Student: The target is a GIY-YIG nuclease family protein from Hyphomicrobiales: MDWSEFTAVADMKVTGDGNGIHVSITDVVSAQLTETVYVWLDGSGNALRIGTSKPKVSKRLLQYNRYINKALAGLGGGTPLWEANAWLDLVREQTLTAVVHQPPEIATVAGMVRPHLDIERLLIQQLNPRLNRSRR

The starting nanobody, numbered sequentially, is: QVQLQESGGGLVQAGGSLRLSCAASGRDVSRLNMAWFRQTPGKEREFVAAIIRSTGKLLYADSVKGRLTISRGNAKNTVSLQMNVLKPDDTAVYYCAAIESGPNFSTYYWGQGTQVTVSS

Modelled complex:
């Protein structure tokens, strides 16, 4: 996949004690973008997770801190433990990078729309990312 | 490379207005994300406003929304920040930034900064 239309916006690293994850914003301006598609990439540029954000993408990406670490601590939340462990295993081996794309608006019969949801669906179909398909 | 030079800073009373300007050379401002940041002593630079190159979309920090307006003058290769209804909390050094965005990392180019001081 060619990521040239995407911008690196955050990274995910293992915490200092090795038992959690930490997401940090690496591009403050791009982090302000709304109605976006984002992709978590491994160190080789392979797509691990594709998602969207209607509000500022930083808000969505920083939620990974809360939900993953809460699951790792046995405190529940929306993230299943096996997924939280998959994230932890990945960041123990490498830094992960989130890349973001805000698509241009397009005209439709119902007015102007920003097609971030459609792009997410098509990219998931094309790439079948490890952490998208394993949510079944 | 891009070189950035800010101007328009100064002392203003609370409720007043200032217009900051940023002249760019070396690259067209229309081909870069352009932004204003500000910094008070002892703190990190804070995002204020940006223009996204691809869409022309304007972005603002919540603290300045409705009071500050970013604009771009492509013919003069400039970016401006119109600052209205200024508050003492707006006192800072204001920096123009040009951002070359990429899938691996983004590169920030900074101006030297211009001081804005808002008195009570």
């Amino acid at each position: 996949m060619d990521w040239s239309e995407f911008t690196a916006v955050a990274d995910m690293k293992v915490t200092g004690d090795g038992n959690g994850i930490h997401v940090s914003i690496t591009d403050v301006v791009s982090a302000q973008l709304t109605e976006t598609v984002y992709v978590w990439l491994d160190g080789s540029g392979n797509a691990l997770r594709i998602g969207t954000s209607k509000p500022k993408v930083s808000k969505r990406l920083l939620q990974y801190n809360r939900y993953i670490n809460k699951a790792l601590a046995g405190l529940g939340g929306g993230t299943p433990l096996w997924e939280a462990n998959a994230w932890l295993d990945l960041v123990r081996e490498q830094t992960l990078t989130a890349v973001v794309h805000q698509p241009p608006e397009i005209a439709t019969v119902a007015g102007m729309v920003r097609p971030h949801l459609d792009i997410e669906r098509l990219l998931i179909q094309q790439l079948n990312p490890r952490l998208n398909r394993s949510r079944r | 490379q891009v070189q950035l030079q800010e101007s328009g800073g100064g002392l203003v009373q609370a409720g007043g207005s200032l217009r900051l300007s940023c002249a760019a050379s070396g690259r067209d401002v229309s081909r870069l994300n352009m932004a204003w940041f500000r910094q008070t002593p002892g703190k990190e630079r804070e995002f204020v406003a940006a223009i996204i190159r691809s869409t022309g979309k304007l972005l603002y920090a919540d603290s300045v929304k409705g009071r500050l307006t970013i604009s771009r003058g492509n013919a003069k290769n400039t970016v401006s920040l119109q600052m209205n209804v200024l508050k003492p909390d707006d006192t800072a050094v204001y920096y123009c930034a040009a951002i070359e965005s990429g899938p691996n990392f983004s590169t920030y180019y900074w101006g030297q900064g211009t001081q804005v001081t808002v008195s009570s």

Tutor: All structures and binding effects here are computed, and would need confirming by experiment.

Student: The first trial gives the binder isoleucine in place of Thr55, serine in place of Lys57 and aspartate in place of Gly102. Thr55 grazes the target's Gln102 and Arg114, Lys57 sits near that like-charged arginine, and Gly102 hydrogen-bonds backbone to backbone with target Ala8. Better, worse or a tie?

Tutor: Predicted to be far worse. No reliable pose emerges to explain why, and the starting design remains the parent sequence.

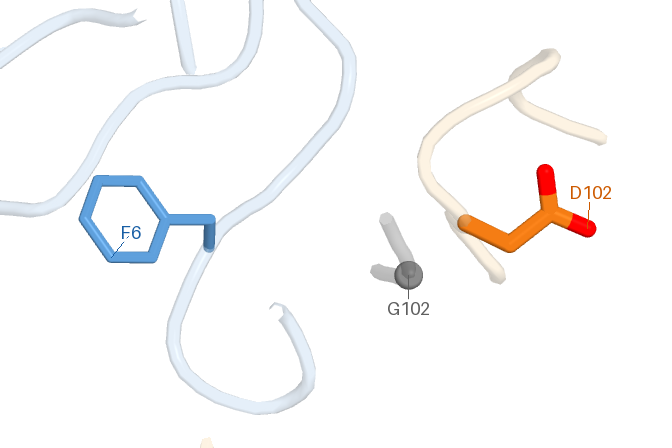
Aspartate in place of Gly102 near target Phe6, with the old side chain gray, the new one orange and the target blue. In every panel, a dashed line is a polar contact in that particular model; the text follows the consensus of the predictions, so the two can differ.

Student: Is threonine in place of Lys57, with serine in place of Gly102, bad news for binding?

Tutor: No, the prediction improves, and this becomes the parent sequence. Ser102 keeps the backbone bond, while Thr57 hydrogen-bonds to target Gln102. Removing repulsion from Arg114 may help, though neither mutation is tested alone.

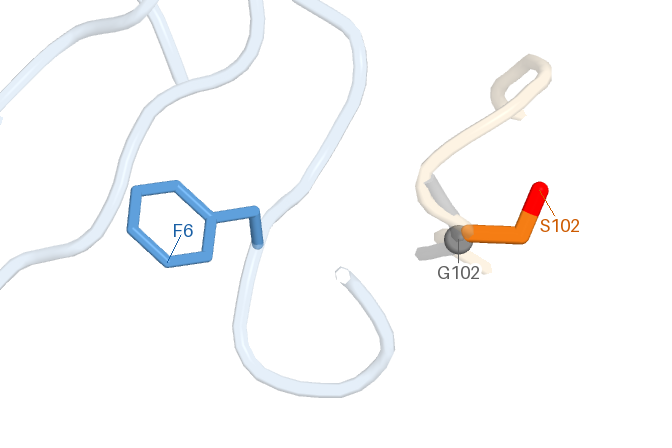
Serine in place of Gly102, near target Phe6.

Student: In CDR3, Ile99 brushes target Asp27 and Val29, Ser101 rests on target Thr7, and Asn104 grazes target Ala8. With valine, aspartate and proline in their respective places, does binding tighten or loosen?

Tutor: It loosens sharply in the model. Pro104 takes over Ser102's backbone bond, and binder Pro103 loses target Trp3. Asp101 lies near the target's Asp27, so repulsion may contribute.

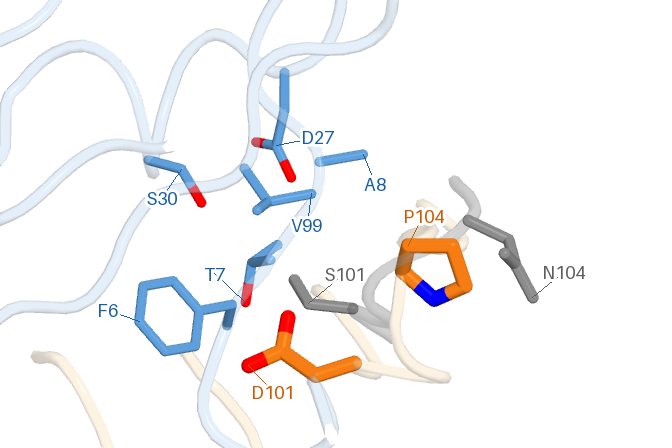
Aspartate in place of Ser101 and proline in place of Asn104, near target Thr7, Ala8 and Asp27.

Student: Take phenylalanine in place of Thr55, asparagine in place of Ser102 and valine in place of Pro103. The old residues bond to target Gln102, bond to Ala8 and pack against Trp3, respectively. Bad news?

Tutor: Yes, predicted binding suffers. Asn102 keeps the backbone bond, Phe55 meets target Pro104, and Val103 touches target Trp3, Phe6 and Val99. The added packing may not repay losing Thr55's bond and binder Ile52's contact with target Leu33.

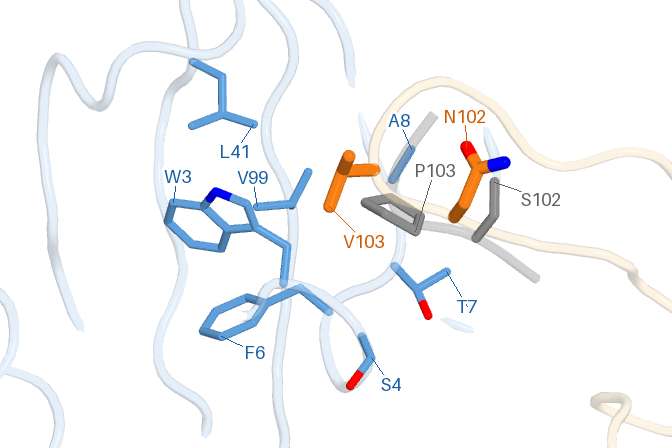
Valine in place of Pro103 and asparagine in place of Ser102, near target Trp3, Phe6 and Val99.

Student: How would you tag isoleucine in place of Thr57, glutamine in place of Ile99 and threonine in place of Ser102? Those sites meet the target's Gln102, Asp27 and Val29, and Ala8, respectively.

Tutor: Far worse by prediction, with no trustworthy pose. Isoleucine cannot make Thr57's side-chain hydrogen bond, but any of these mutations could be responsible.

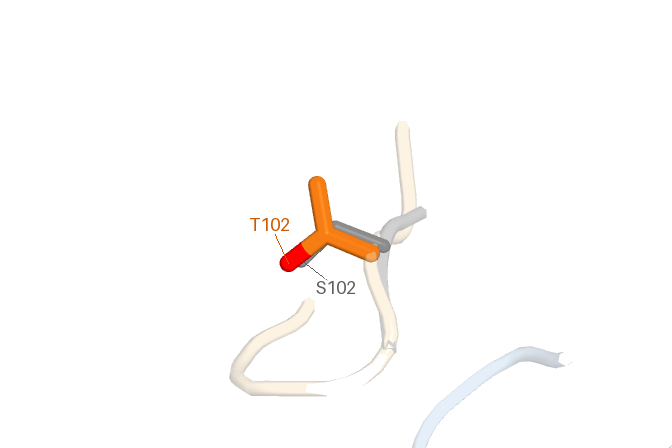
Threonine in place of Ser102, with no target residue close enough to draw.

Student: Next come lysine in place of Thr57, threonine in place of Ser102 again, and phenylalanine in place of Tyr108. That tyrosine packs against target Asp27 and Val29, hydrogen-bonding to Asp27 and the backbone of Val28 and Val29. Does this hurt?

Tutor: Yes, the modelled loss is large, and the pose is uncertain. Phenylalanine lacks tyrosine's hydrogen-bonding hydroxyl, a plausible cause, but the other mutations cloud the blame.

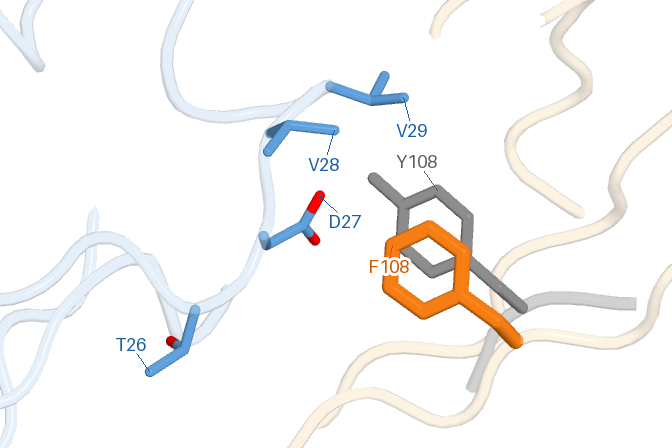
Phenylalanine in place of Tyr108, near target Asp27, Val28 and Val29.

Student: Leu59 in CDR2 packs against target Gln32, Phe105 skims target Ala8, and Ser106 hydrogen-bonds to target Asp27. With proline, leucine and glutamate in their respective places, tighter or looser?

Tutor: Much looser, as computed. Pro59 still meets Gln32, while Leu105 makes no lasting contact. Glu106 bonds to Ala8's backbone but puts negative charge beside Asp27, probably a poor trade.

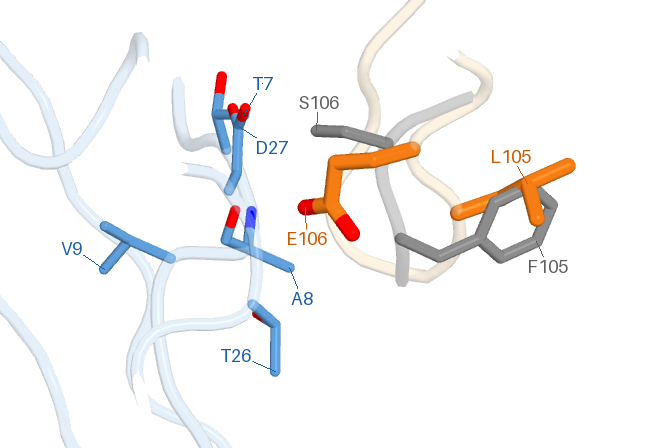
Glutamate in place of Ser106 and leucine in place of Phe105, near target Ala8 and Asp27.

Student: What about glycine in place of Ser102 and valine in place of Pro103, facing target Ala8 and Trp3? Any harm?

Tutor: Yes, predicted binding falls steeply. Both contacts survive, so they don't explain it. Perhaps the loop becomes too flexible without proline's ring and serine's side chain.

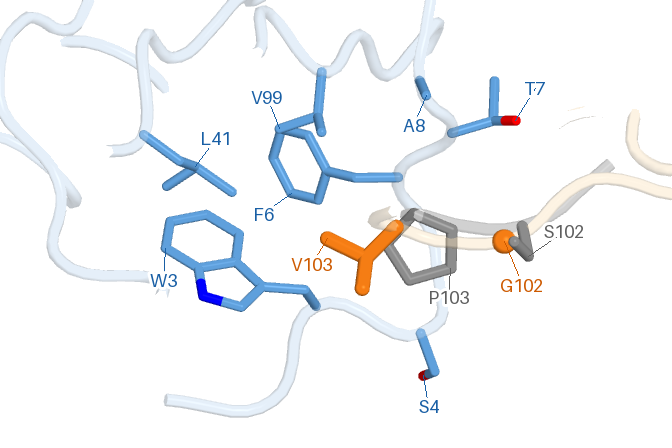
Valine in place of Pro103 and glycine in place of Ser102, near target Trp3 and Ala8.

Student: Now glutamate in place of Arg31, valine in place of Ile99 and proline in place of Ser101. Arg31 in CDR1 has no steady contact, Ile99 grazes target Asp27 and Val29, and Ser101 packs against target Thr7. Which tag?

Tutor: Better, by prediction, and all three mutations enter the parent sequence. Contacts are essentially unchanged. Proline might stiffen CDR3 in a useful shape, but that is only an inference.

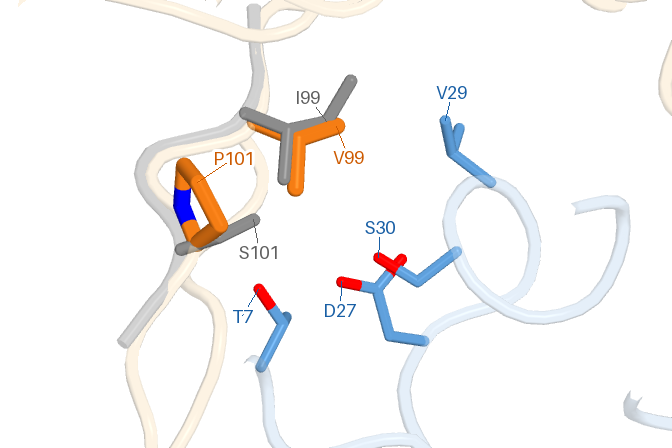
Proline in place of Ser101 and valine in place of Ile99, near target Thr7, Asp27 and Val29.

Student: Is there a cost to threonine in place of Val99, histidine in place of Asn104 and alanine in place of Ser106? The first two touch the target lightly, while Ser106 bonds to its Asp27.

Tutor: Yes, expected binding drops. Thr99 loses target Val29, and His104 still grazes target Ala8. Ala106 packs against Asp27 without a hydroxyl to bond with it, which likely matters.

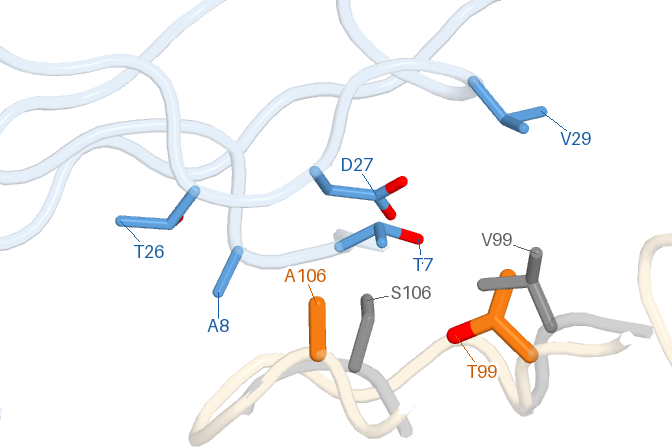
Alanine in place of Ser106 and threonine in place of Val99, near target Asp27 and Val29.

Student: Consider arginine in place of Ser54, arginine in place of Asn104 and glycine in place of Phe105. Ser54 has no steady contact, and the others skim target Ala8. Tightened or loosened?

Tutor: Tightened in the model, giving a new parent sequence. These positions still contribute little contact. Framework Phe47 gains packing against target Val28 while Thr57 loses its hydrogen bond, so the cause is unclear.

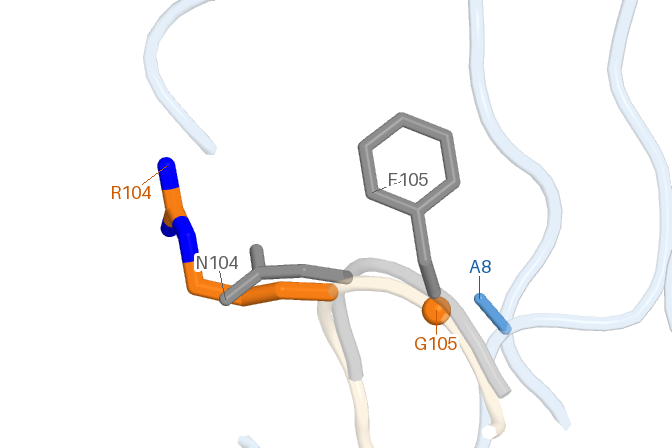
Arginine in place of Asn104 and glycine in place of Phe105, near target Ala8.

Student: Is it bad news to put aspartate in place of both Leu59 and Ser102, and glycine in place of Pro103? They currently meet the target's Gln32, Ala8 and Trp3.

Tutor: Yes, predicted binding is far weaker, with no dependable pose. Losing nonpolar packing at 59 and 103 could contribute, as could the added charges.

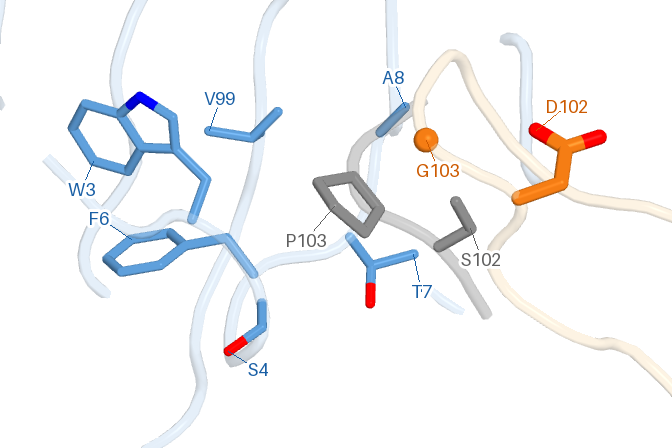
Glycine in place of Pro103 and aspartate in place of Ser102, overlaid on the earlier pose near target Trp3 and Ala8.

Student: Ile52 in CDR2 packs against target Leu33, and Ser106 bonds to target Asp27. With tryptophan in place of Ile52 and lysine in place of Ser106, better, worse or tied?

Tutor: Far worse, as modelled. Trp52 reaches target Thr7, Val29, Ser30 and Leu33, but the pose shifts and binder Tyr108 loses its bonds to the target backbone. Lys106 forms no salt bridge with Asp27. The extra bulk may push the binder out of position.

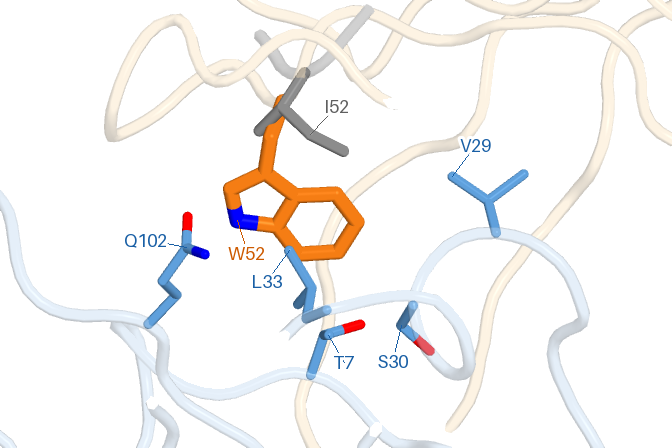
Tryptophan in place of Ile52, near target Thr7, Val29, Ser30 and Leu33.

Student: Does binding suffer with lysine in place of Asn33 and asparagine in place of both Leu59 and Gly105? Asn33 brushes target Val29 and Ser30, Leu59 rests on target Gln32, and Gly105 grazes target Ala8.

Tutor: Yes, heavily in the prediction, and no convincing pose remains. Lysine may sit poorly beside nonpolar Val29, and asparagine may pack less well than leucine.

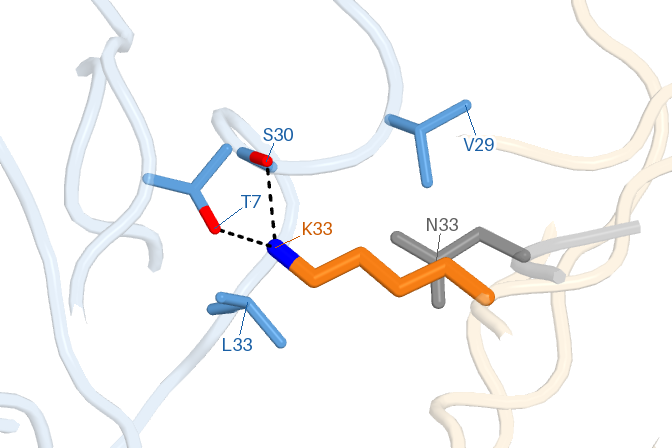
Lysine in place of Asn33, near target Val29 and Ser30.

Student: With tyrosine in place of Leu59 and asparagine in place of Pro101, which pack against target Gln32 and Thr7, is binding tighter or looser?

Tutor: Seemingly neither in the model, so the parent sequence stays. Both retain their packing. Tyr59 adds target Leu33 and bonds to target Thr34 and Gln102, while Asn101 bonds to target Asp27 and Ser30. Shedding water from those polar groups may cancel the gain, and binder Phe47 loses target Val29.

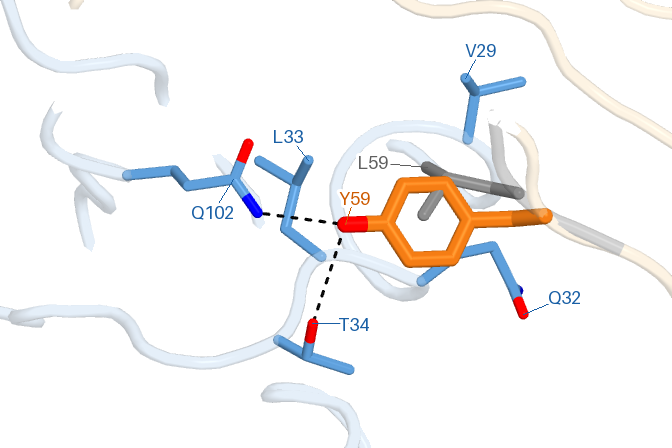
Tyrosine in place of Leu59, near target Gln32, Leu33, Thr34 and Gln102.

Student: Which design comes out best?

Tutor: The one carrying Glu31, Arg54, Thr57, Val99, Pro101, Ser102, Arg104 and Gly105, confidently posed and predicted to bind far better than the start: QVQLQESGGGLVQAGGSLRLSCAASGRDVSELNMAWFRQTPGKEREFVAAIIRRTGTLLYADSVKGRLTISRGNAKNTVSLQMNVLKPDDTAVYYCAAVEPSPRGSTYYWGQGTQVTVSS

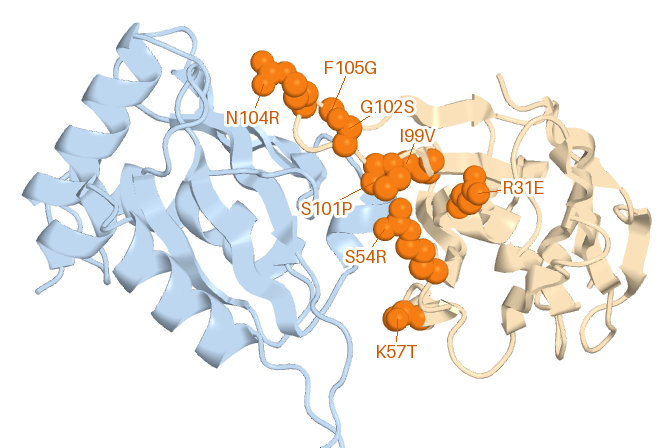
The final complex, with the target pale blue, the binder pale orange and the mutated side chains as orange spheres.

Student: What does this target want from a binder?

Tutor: The predictions favor nonpolar cover for its helical Val28, Val29, Gln32 and Leu33, supplied by binder Phe37, Phe47, Ile52 and Leu59, with tyrosine apparently tolerated at 59. They favor hydroxyls at binder Ser106 and Tyr108 for target Asp27 and the neighboring backbone. Binder Pro101, Ser102 and Pro103 suit target Thr7, Ala8 and Trp3, through packing and a backbone hydrogen bond.

Although the mutations always come in groups, the predictions argue against acids near target Asp27, lysine at binder 57, bulk at 52, aspartate or threonine at 102, and replacing Pro103. Extra contacts alone do not ensure better predicted binding.